Biochemist: The target is a phosphoesterase, and the site mixes greasy side chains with charged ones across helix, strand and loop. How does a nanobody cover such a surface when burying a charge means stripping away its water?

The target sequence: MWLILSDTHDNMEVLKKVEELVSEKNIEKIFHCGDFVAPFTLGRLIKEGVDFYGVFGNNDGEVLLLDKRSGGRIKKPPISLEVDGLRIAMMHEPVLLDAIVRSQEFDLVLYGHTHKVDVRKEGKTLVVNPGEACGYLSGRSTVYLFDPRTREGELLEL

The starting nanobody: EVQLQESGGGLVQAGGSLRLSCAASGRTFSTYITGWFRQAPGKEREFVAEINLSGDRTYYADSVKGRFTISRDNAKNTVYLQMNSLKPEDTAVYYCAALDLYDLKQVYWGQGTQVTVSS

Modelled complex:
Amino acid sequence: MWLILSDTHDNMEVLKKVEELVSEKNIEKIFHCGDFVAPFTLGRLIKEGVDFYGVFGNNDGEVLLLDKRSGGRIKKPPISLEVDGLRIAMMHEPVLLDAIVRSQEFDLVLYGHTHKVDVRKEGKTLVVNPGEACGYLSGRSTVYLFDPRTREGELLEL
Amino acid sequence: EVQLQESGGGLVQAGGSLRLSCAASGRTFSTYITGWFRQAPGKEREFVAEINLSGDRTYYADSVKGRFTISRDNAKNTVYLQMNSLKPEDTAVYYCAALDLYDLKQVYWGQGTQVTVSS
Repeated sequence: MWLILSDTHDNMEVLKKVEELVSEKNIEKIFHCGDFVAPFTLGRLIKEGVDFYGVFGNNDGEVLLLDKRSGGRIKKPPISLEVDGLRIAMMHEPVLLDAIVRSQEFDLVLYGHTHKVDVRKEGKTLVVNPGEACGYLSGRSTVYLFDPRTREGELLEL
Repeated sequence: EVQLQESGGGLVQAGGSLRLSCAASGRTFSTYITGWFRQAPGKEREFVAEINLSGDRTYYADSVKGRFTISRDNAKNTVYLQMNSLKPEDTAVYYCAALDLYDLKQVYWGQGTQVTVSS
């Protein structure tokens, strides 16, 4: 089971719920699409035995500290990954998003920034913006659970 | 690693035409998806057109369909935007963007070229 989230924006109450969810669902991998903001939030996101993949968001001003405290697990977007046989593109701002999706080169395309949920399948590609974890703009704190074996997932409100 | 330079902007009367070029240096374009974006004063940057690696698939914003044509010449590392039947609302700074589809590391942007369409 994988957890996909974005735009946590220092919301420590939400991060405590995320931490509980990671334990309860036996989450093996976390994908964070940016806007952590403060480096101290990483203590609730990066857990022993759980792989972590992140990209910087436009509000992530403490780049050096985020890089150091994540052990280099947060990268400048966009990035591509191959994880459990899945090709994944990750970004924060959705620049050239539709071109990346139309290329059909990826199984997953993950993004953030808009604070709006976008979950859709186009050809083989599943596109996921999990919405904002912080809930500040939309009034909803959301994350996306993904099963890499079935390639199905669900949006969760925290 | 790749550097993009737009050219071909300028002042044109409504109904006229311009051809924008985006030249890449540093690496070949053959693995890059490319596109054109524009930004009018006080507005957010918006999508205009995109083209795949081989140049045989193109996509356009609804506001420019039938008037603009994107093309590429991989041998010259250049992407073009042919703009016909220009309208005052096409006035903007036009940016080209490129992304290596097989080594996703960053979106490369040009510095922009001004297009001004007078009524």

Structural biologist: We can follow that through successive substitutions, numbering each chain sequentially rather than by an antibody scheme. However believable they seem, all the structures and binding effects here are computed, not measured.

Biochemist: The first round puts proline in place of Leu101, in the binder's CDR3 loop. The leucine rests against target Ser103 and Glu105.

Structural biologist: Predicted binding is reduced, and no reliable pose emerges. Proline restricts the backbone and removes its amide hydrogen, which may distort the loop.

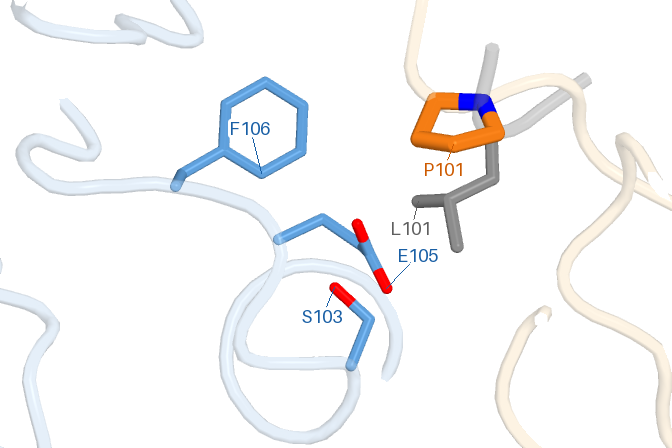
Proline (orange) in place of binder Leu101 (gray), with target Ser103, Glu105 and Phe106 (blue). Dashes in these pictures mark polar contacts in a single prediction; the description keeps to bonds found in a majority of the models.

Biochemist: What about histidine in place of Leu104? That CDR3 leucine lies on target Pro78, Ile79, Ser80 and Phe106.

Structural biologist: The variant is far less likely to bind, by the model. Its placement is uncertain, but a polar ring probably suits this largely nonpolar patch poorly.

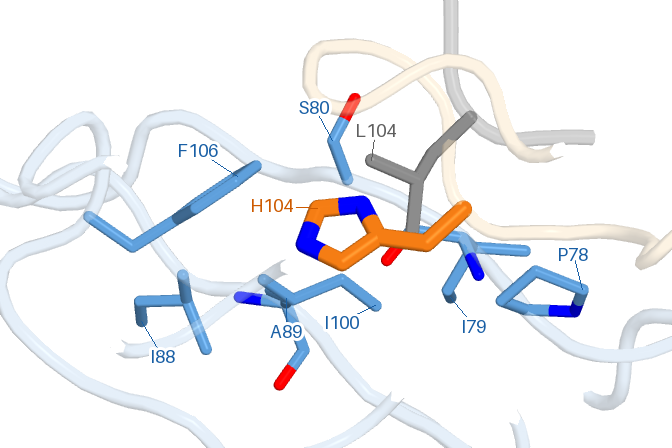
Histidine in place of binder Leu104, overlaid on the earlier pose near target Pro78, Ile79 and Phe106.

Biochemist: And lysine in place of Leu104, facing the same patch?

Structural biologist: Predicted binding falls sharply, with no dependable pose. The likely cost is burying a charge where leucine offers only hydrocarbon.

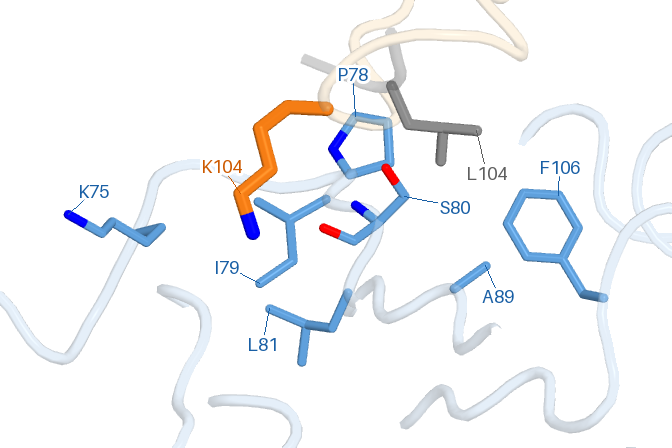
Lysine in place of binder Leu104, overlaid on the earlier pose near target Pro78, Ser80 and Phe106.

Biochemist: Then asparagine in place of Leu104, uncharged and similar in size?

Structural biologist: Predicted binding is again greatly reduced, and the complex is unresolved. Size seems insufficient: an amide needs hydrogen-bond partners that this patch may not supply.

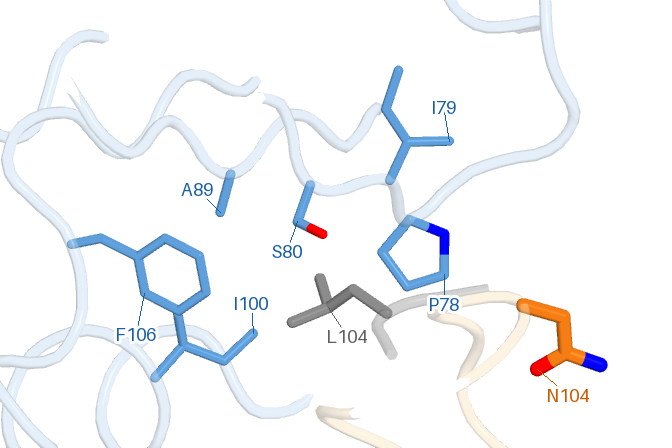
Asparagine in place of binder Leu104, overlaid on the earlier pose near target Pro78, Ile79 and Ser80.

Biochemist: Next is tyrosine in place of Gln106, a CDR3 residue that only grazes target Lys76 and Pro78.

Structural biologist: By the model, binding becomes much less likely. There is no trustworthy pose, and glutamine's faint contacts don't explain the loss.

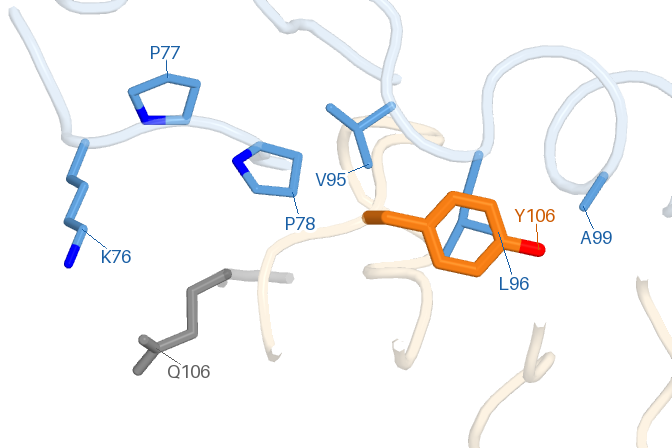
Tyrosine in place of binder Gln106, overlaid on the earlier pose near target Lys76, Pro77 and Pro78.

Biochemist: Now two together: phenylalanine in place of Ile33, in CDR1, and tyrosine in place of Leu104. The isoleucine touches target Ala99 and Ile100, while the leucine covers the target's Pro78 patch.

Structural biologist: Predicted binding drops steeply, leaving no clear arrangement. The rings may be too bulky, though neither can be blamed alone.

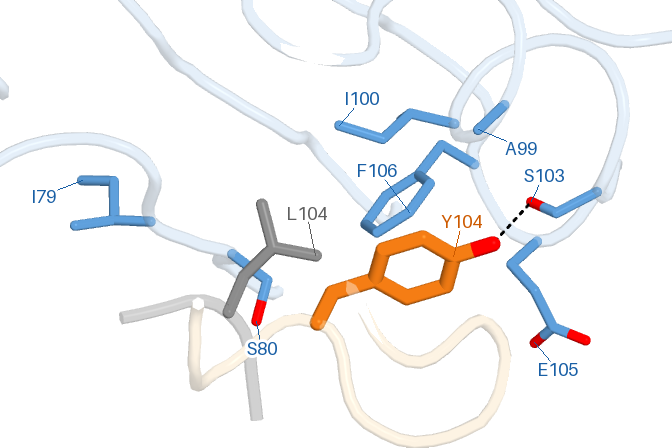
Tyrosine in place of binder Leu104, with target Ile79, Ser80 and Phe106.

Biochemist: What does valine in place of Ile33 do, against the same Ala99 and Ile100 on the target's helix?

Structural biologist: Predicted binding is improved, and this replaces the starting design as the running best. Valine meets target Leu96 and Ala99. Still branched and nonpolar but one carbon smaller, it may let the helix settle more comfortably.

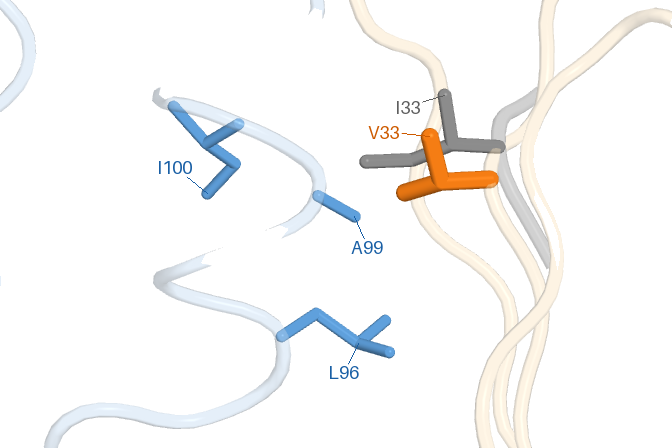
Valine in place of binder Ile33, with target Leu96, Ala99 and Ile100.

Biochemist: From there, threonine in place of Val33, which sits on target Leu96 and Ala99?

Structural biologist: That is much less likely to bind, by the model, and has no convincing pose. Threonine nearly matches valine's shape but trades a methyl for a hydroxyl, so polarity is the probable cause.

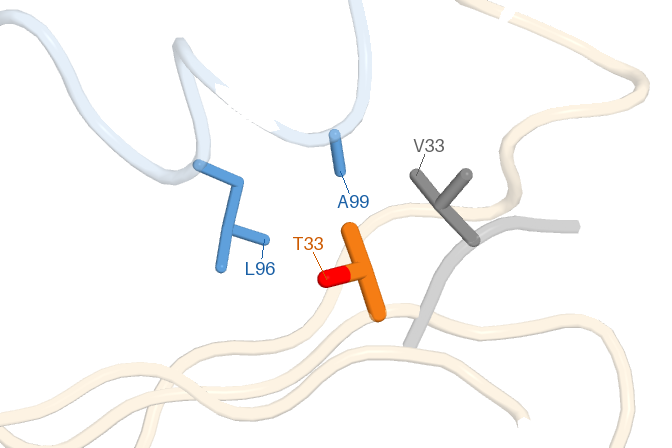
Threonine in place of binder Val33, with target Leu96 and Ala99.

Biochemist: Suppose threonine in place of Val33 comes with serine in place of Thr34, a CDR1 neighbour that just brushes target Leu96.

Structural biologist: Predicted binding is far below the running best, again without a settled pose. Serine apparently cannot make up for the hydroxyl next door.

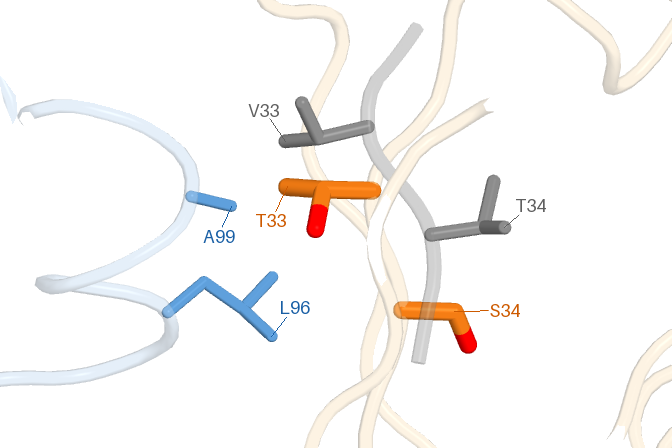
Threonine and serine in place of binder Val33 and Thr34, with target Leu96 and Ala99.

Biochemist: How about valine in place of Leu104, which still contacts target Pro78, Ile79, Ser80 and Phe106?

Structural biologist: Predicted binding is essentially unchanged, so leucine stays. Valine keeps the first three contacts and loses target Phe106, suggesting that nonpolar character matters more here than reach.

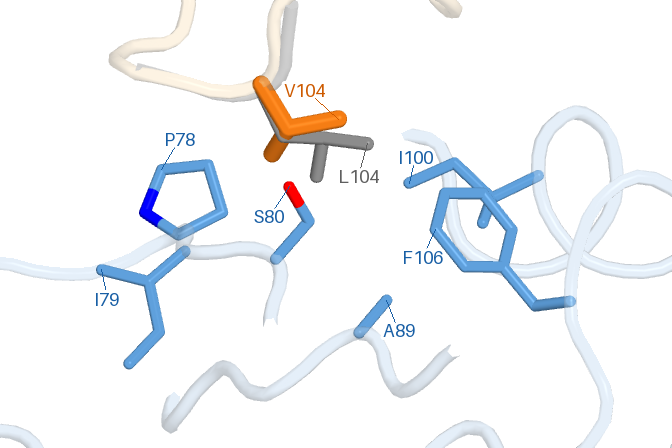
Valine in place of binder Leu104, with target Pro78, Ile79, Ser80 and Phe106.

Biochemist: Next, in CDR3, asparagine in place of Leu101 and leucine in place of Lys105. The old leucine touches target Ile100 and Ser103, and the lysine skims target Pro78.

Structural biologist: The pair greatly reduces predicted binding and gives no reliable placement. Losing nonpolar cover over target Ile100 could be responsible, but this round cannot separate the substitutions.

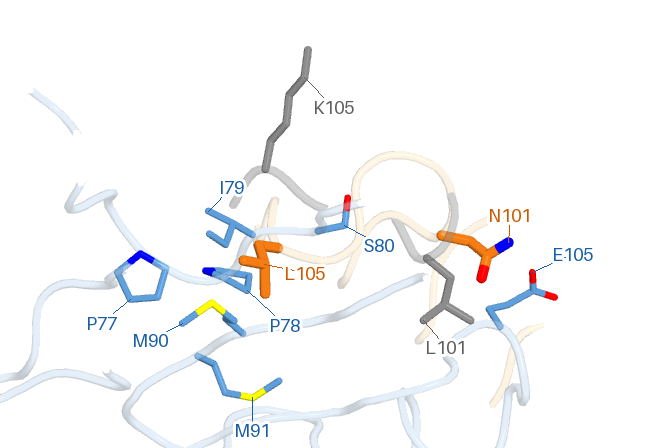
Asparagine and leucine in place of binder Leu101 and Lys105, overlaid on the earlier pose near target Pro78 and Glu105.

Biochemist: What of glycine in place of Tyr59, in CDR2, with methionine in place of Leu99, in CDR3? The tyrosine lies against target Arg102 and hydrogen-bonds to it, and the leucine touches target Ile100.

Structural biologist: This design is more likely to bind, by the model, and both substitutions enter the running best. Methionine reaches target Pro78, Val95, Leu96 and Ile100, while glycine hardly meets Arg102. Binder Glu50 loses its salt bridge to that arginine and sits near the like-charged target Asp98, and binder Leu104 leaves target Phe106. The flexible methionine's broader packing may outweigh those costs, though neither substitution is tested alone.

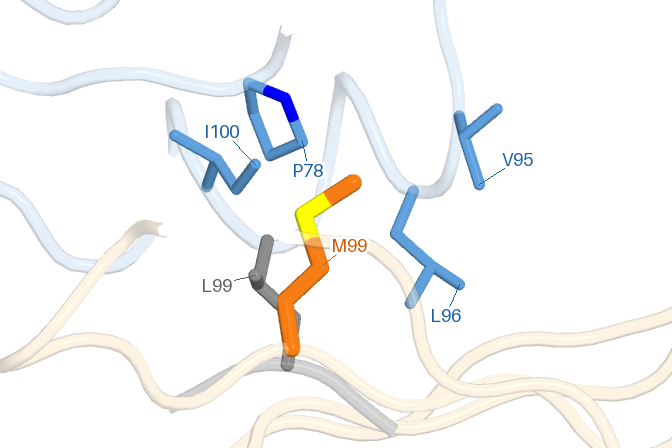
Methionine in place of binder Leu99, with target Pro78, Val95, Leu96 and Ile100.

Biochemist: Now serine in place of Leu104 and leucine in place of Lys105. The old leucine covers target Pro78, Ile79 and Ser80, while the lysine lightly touches target Lys76, Pro77 and Pro78.

Structural biologist: Predicted binding is reduced. Serine makes little contact, and the new leucine takes over the patch, also reaching target Ala89 and Phe106. The binder gains backbone hydrogen bonds to target Arg87 and Arg102, but its Leu101 leaves target Ser103. The loop seems to shift to keep the patch covered, perhaps with some strain.

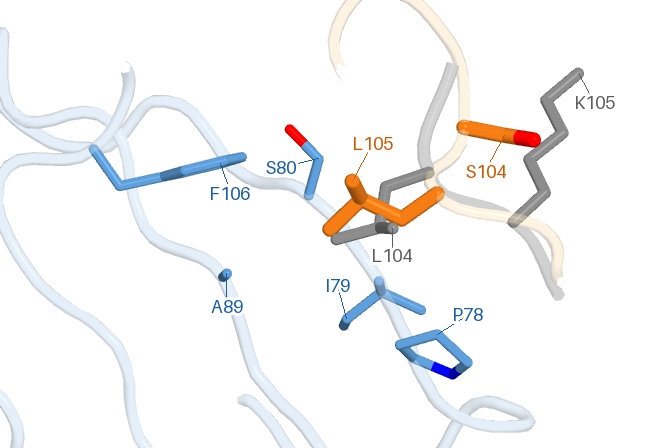
Serine and leucine in place of binder Leu104 and Lys105, with target Pro78, Ile79 and Phe106.

Biochemist: And lysine in place of Leu104 on this running best, where the leucine meets target Pro78, Ile79 and Ser80?

Structural biologist: Binding is far less likely, by the model, with no credible pose. Burying a charge presumably remains too costly.

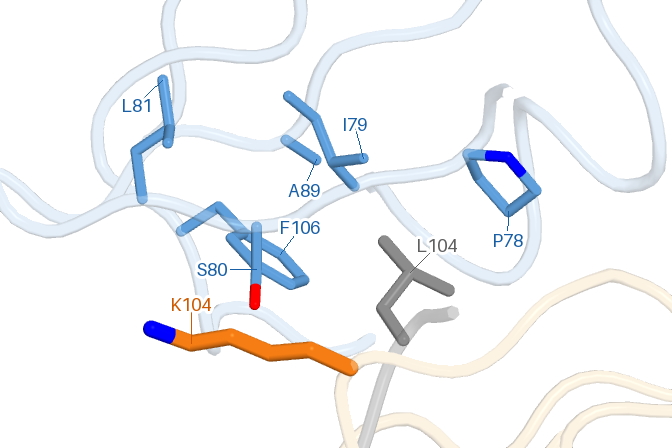
Lysine in place of binder Leu104, overlaid on the earlier pose near target Pro78, Ile79 and Ser80.

Biochemist: And valine in place of Leu104, against those same residues?

Structural biologist: Predicted binding is greatly improved, making this the running best. Valine keeps those contacts, and the differences lie elsewhere. Binder Val33 gains target Leu96 and Ile100, and binder Glu50 also gains Leu96. Meanwhile binder Met99, Leu101 and Val107 lose target Val95, Ser103 and Pro78, respectively. The shorter side chain may let the nanobody reseat on the helix. Since the same substitution is neutral earlier, its benefit appears to depend on binder Gly59, Met99 or both.

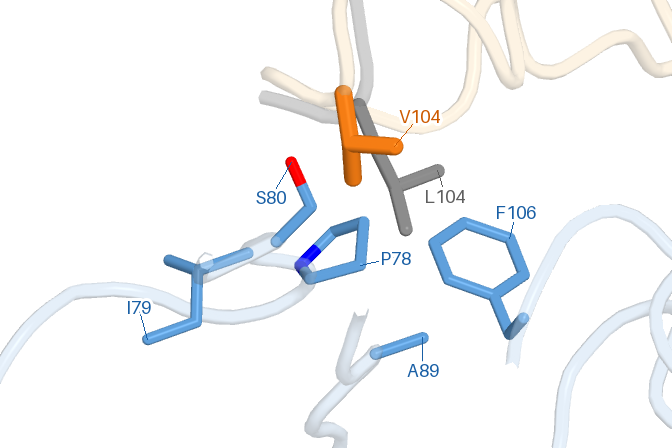
Valine in place of binder Leu104, with target Pro78, Ile79 and Ser80.

Biochemist: What about phenylalanine in place of Met99, which now lies against target Pro78 and Ile100?

Structural biologist: The model makes this less likely to bind. The ring keeps both partners, but binder Val33, Glu50 and Asn52 each lose a contact with the target's helix, while binder Phe37, Leu101 and Val107 gain contacts. A rigid ring may tilt the interface where methionine can bend.

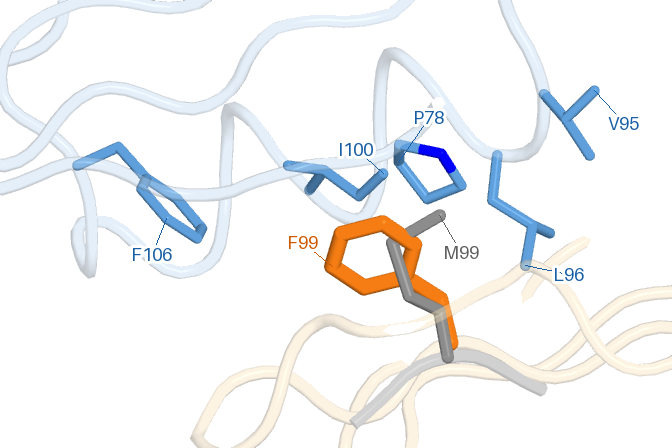
Phenylalanine in place of binder Met99, with target Pro78 and Ile100.

Biochemist: Then aspartate in place of Asn52, in CDR2, with leucine in place of Gln106. The asparagine touches target Ala99, Arg102 and Ser103 and hydrogen-bonds to the arginine's backbone. The glutamine scarcely reaches target Pro78.

Structural biologist: Predicted binding is much reduced. Aspartate holds no steady contact, leucine only grazes target Lys76 and Pro78, and, among other shifts, binder Leu53 loses its backbone hydrogen bond to target Ser103. Replacing asparagine's hydrogen-bond donor with a charge may dislodge CDR2, but the leucine could contribute, since tyrosine at that position also fares badly.

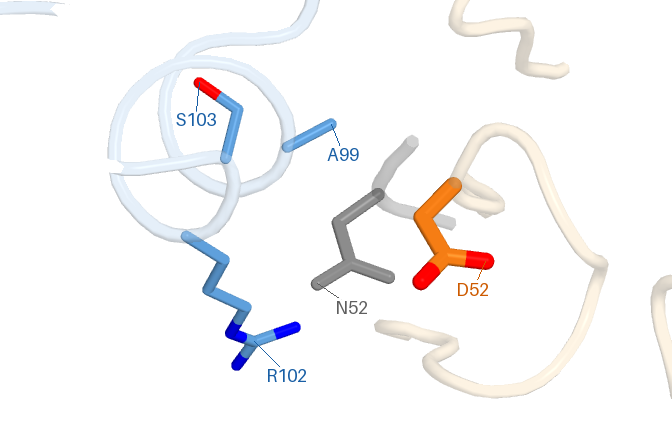
Aspartate in place of binder Asn52, with target Ala99, Arg102 and Ser103.

Biochemist: Which design comes out best overall?

Structural biologist: The one carrying Val33, Gly59, Met99 and Val104. By the model, it is far more likely to bind than the start, and its interface is confidently predicted.

Its sequence: EVQLQESGGGLVQAGGSLRLSCAASGRTFSTYVTGWFRQAPGKEREFVAEINLSGDRTGYADSVKGRFTISRDNAKNTVYLQMNSLKPEDTAVYYCAAMDLYDVKQVYWGQGTQVTVSS

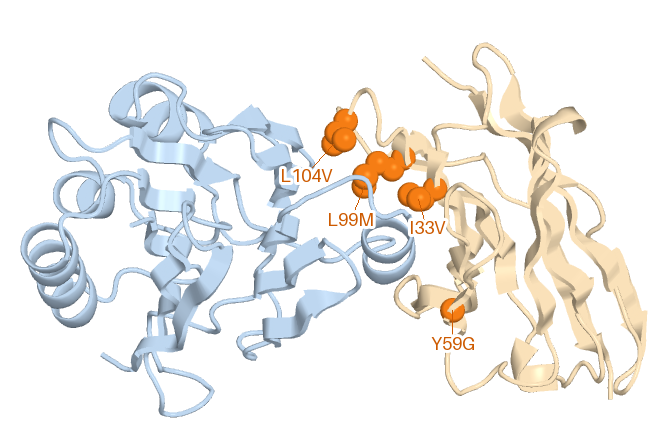
The final complex, with the target pale blue, the binder pale orange and side chains that differ from the start as orange spheres.

Biochemist: So what does this target want from a binder?

Structural biologist: The predictions favor a core of modestly sized nonpolar side chains. Binder Val33 fits target Leu96, Ala99 and Ile100, binder Val104 covers target Pro78, Ile79 and Ser80, and the flexible binder Met99 spans the two patches. Binder Leu101 adds cover over target Ile100 and Phe106.

Around that core, the favored design keeps hydrogen bonds from binder Asn52 and the CDR2 backbone to target Arg102 and Ser103, and from binder Tyr102 to target Glu105. The binder's Tyr59 appears dispensable, at least alongside Met99.

On the binder, the predictions argue against polar side chains at 33, polar or charged ones at 104, proline at 101, and aromatic rings at 99 or 106. Rings like phenylalanine at 33 or tyrosine at 104, asparagine at 101 and aspartate at 52 are also suspect, though that evidence comes only from paired substitutions.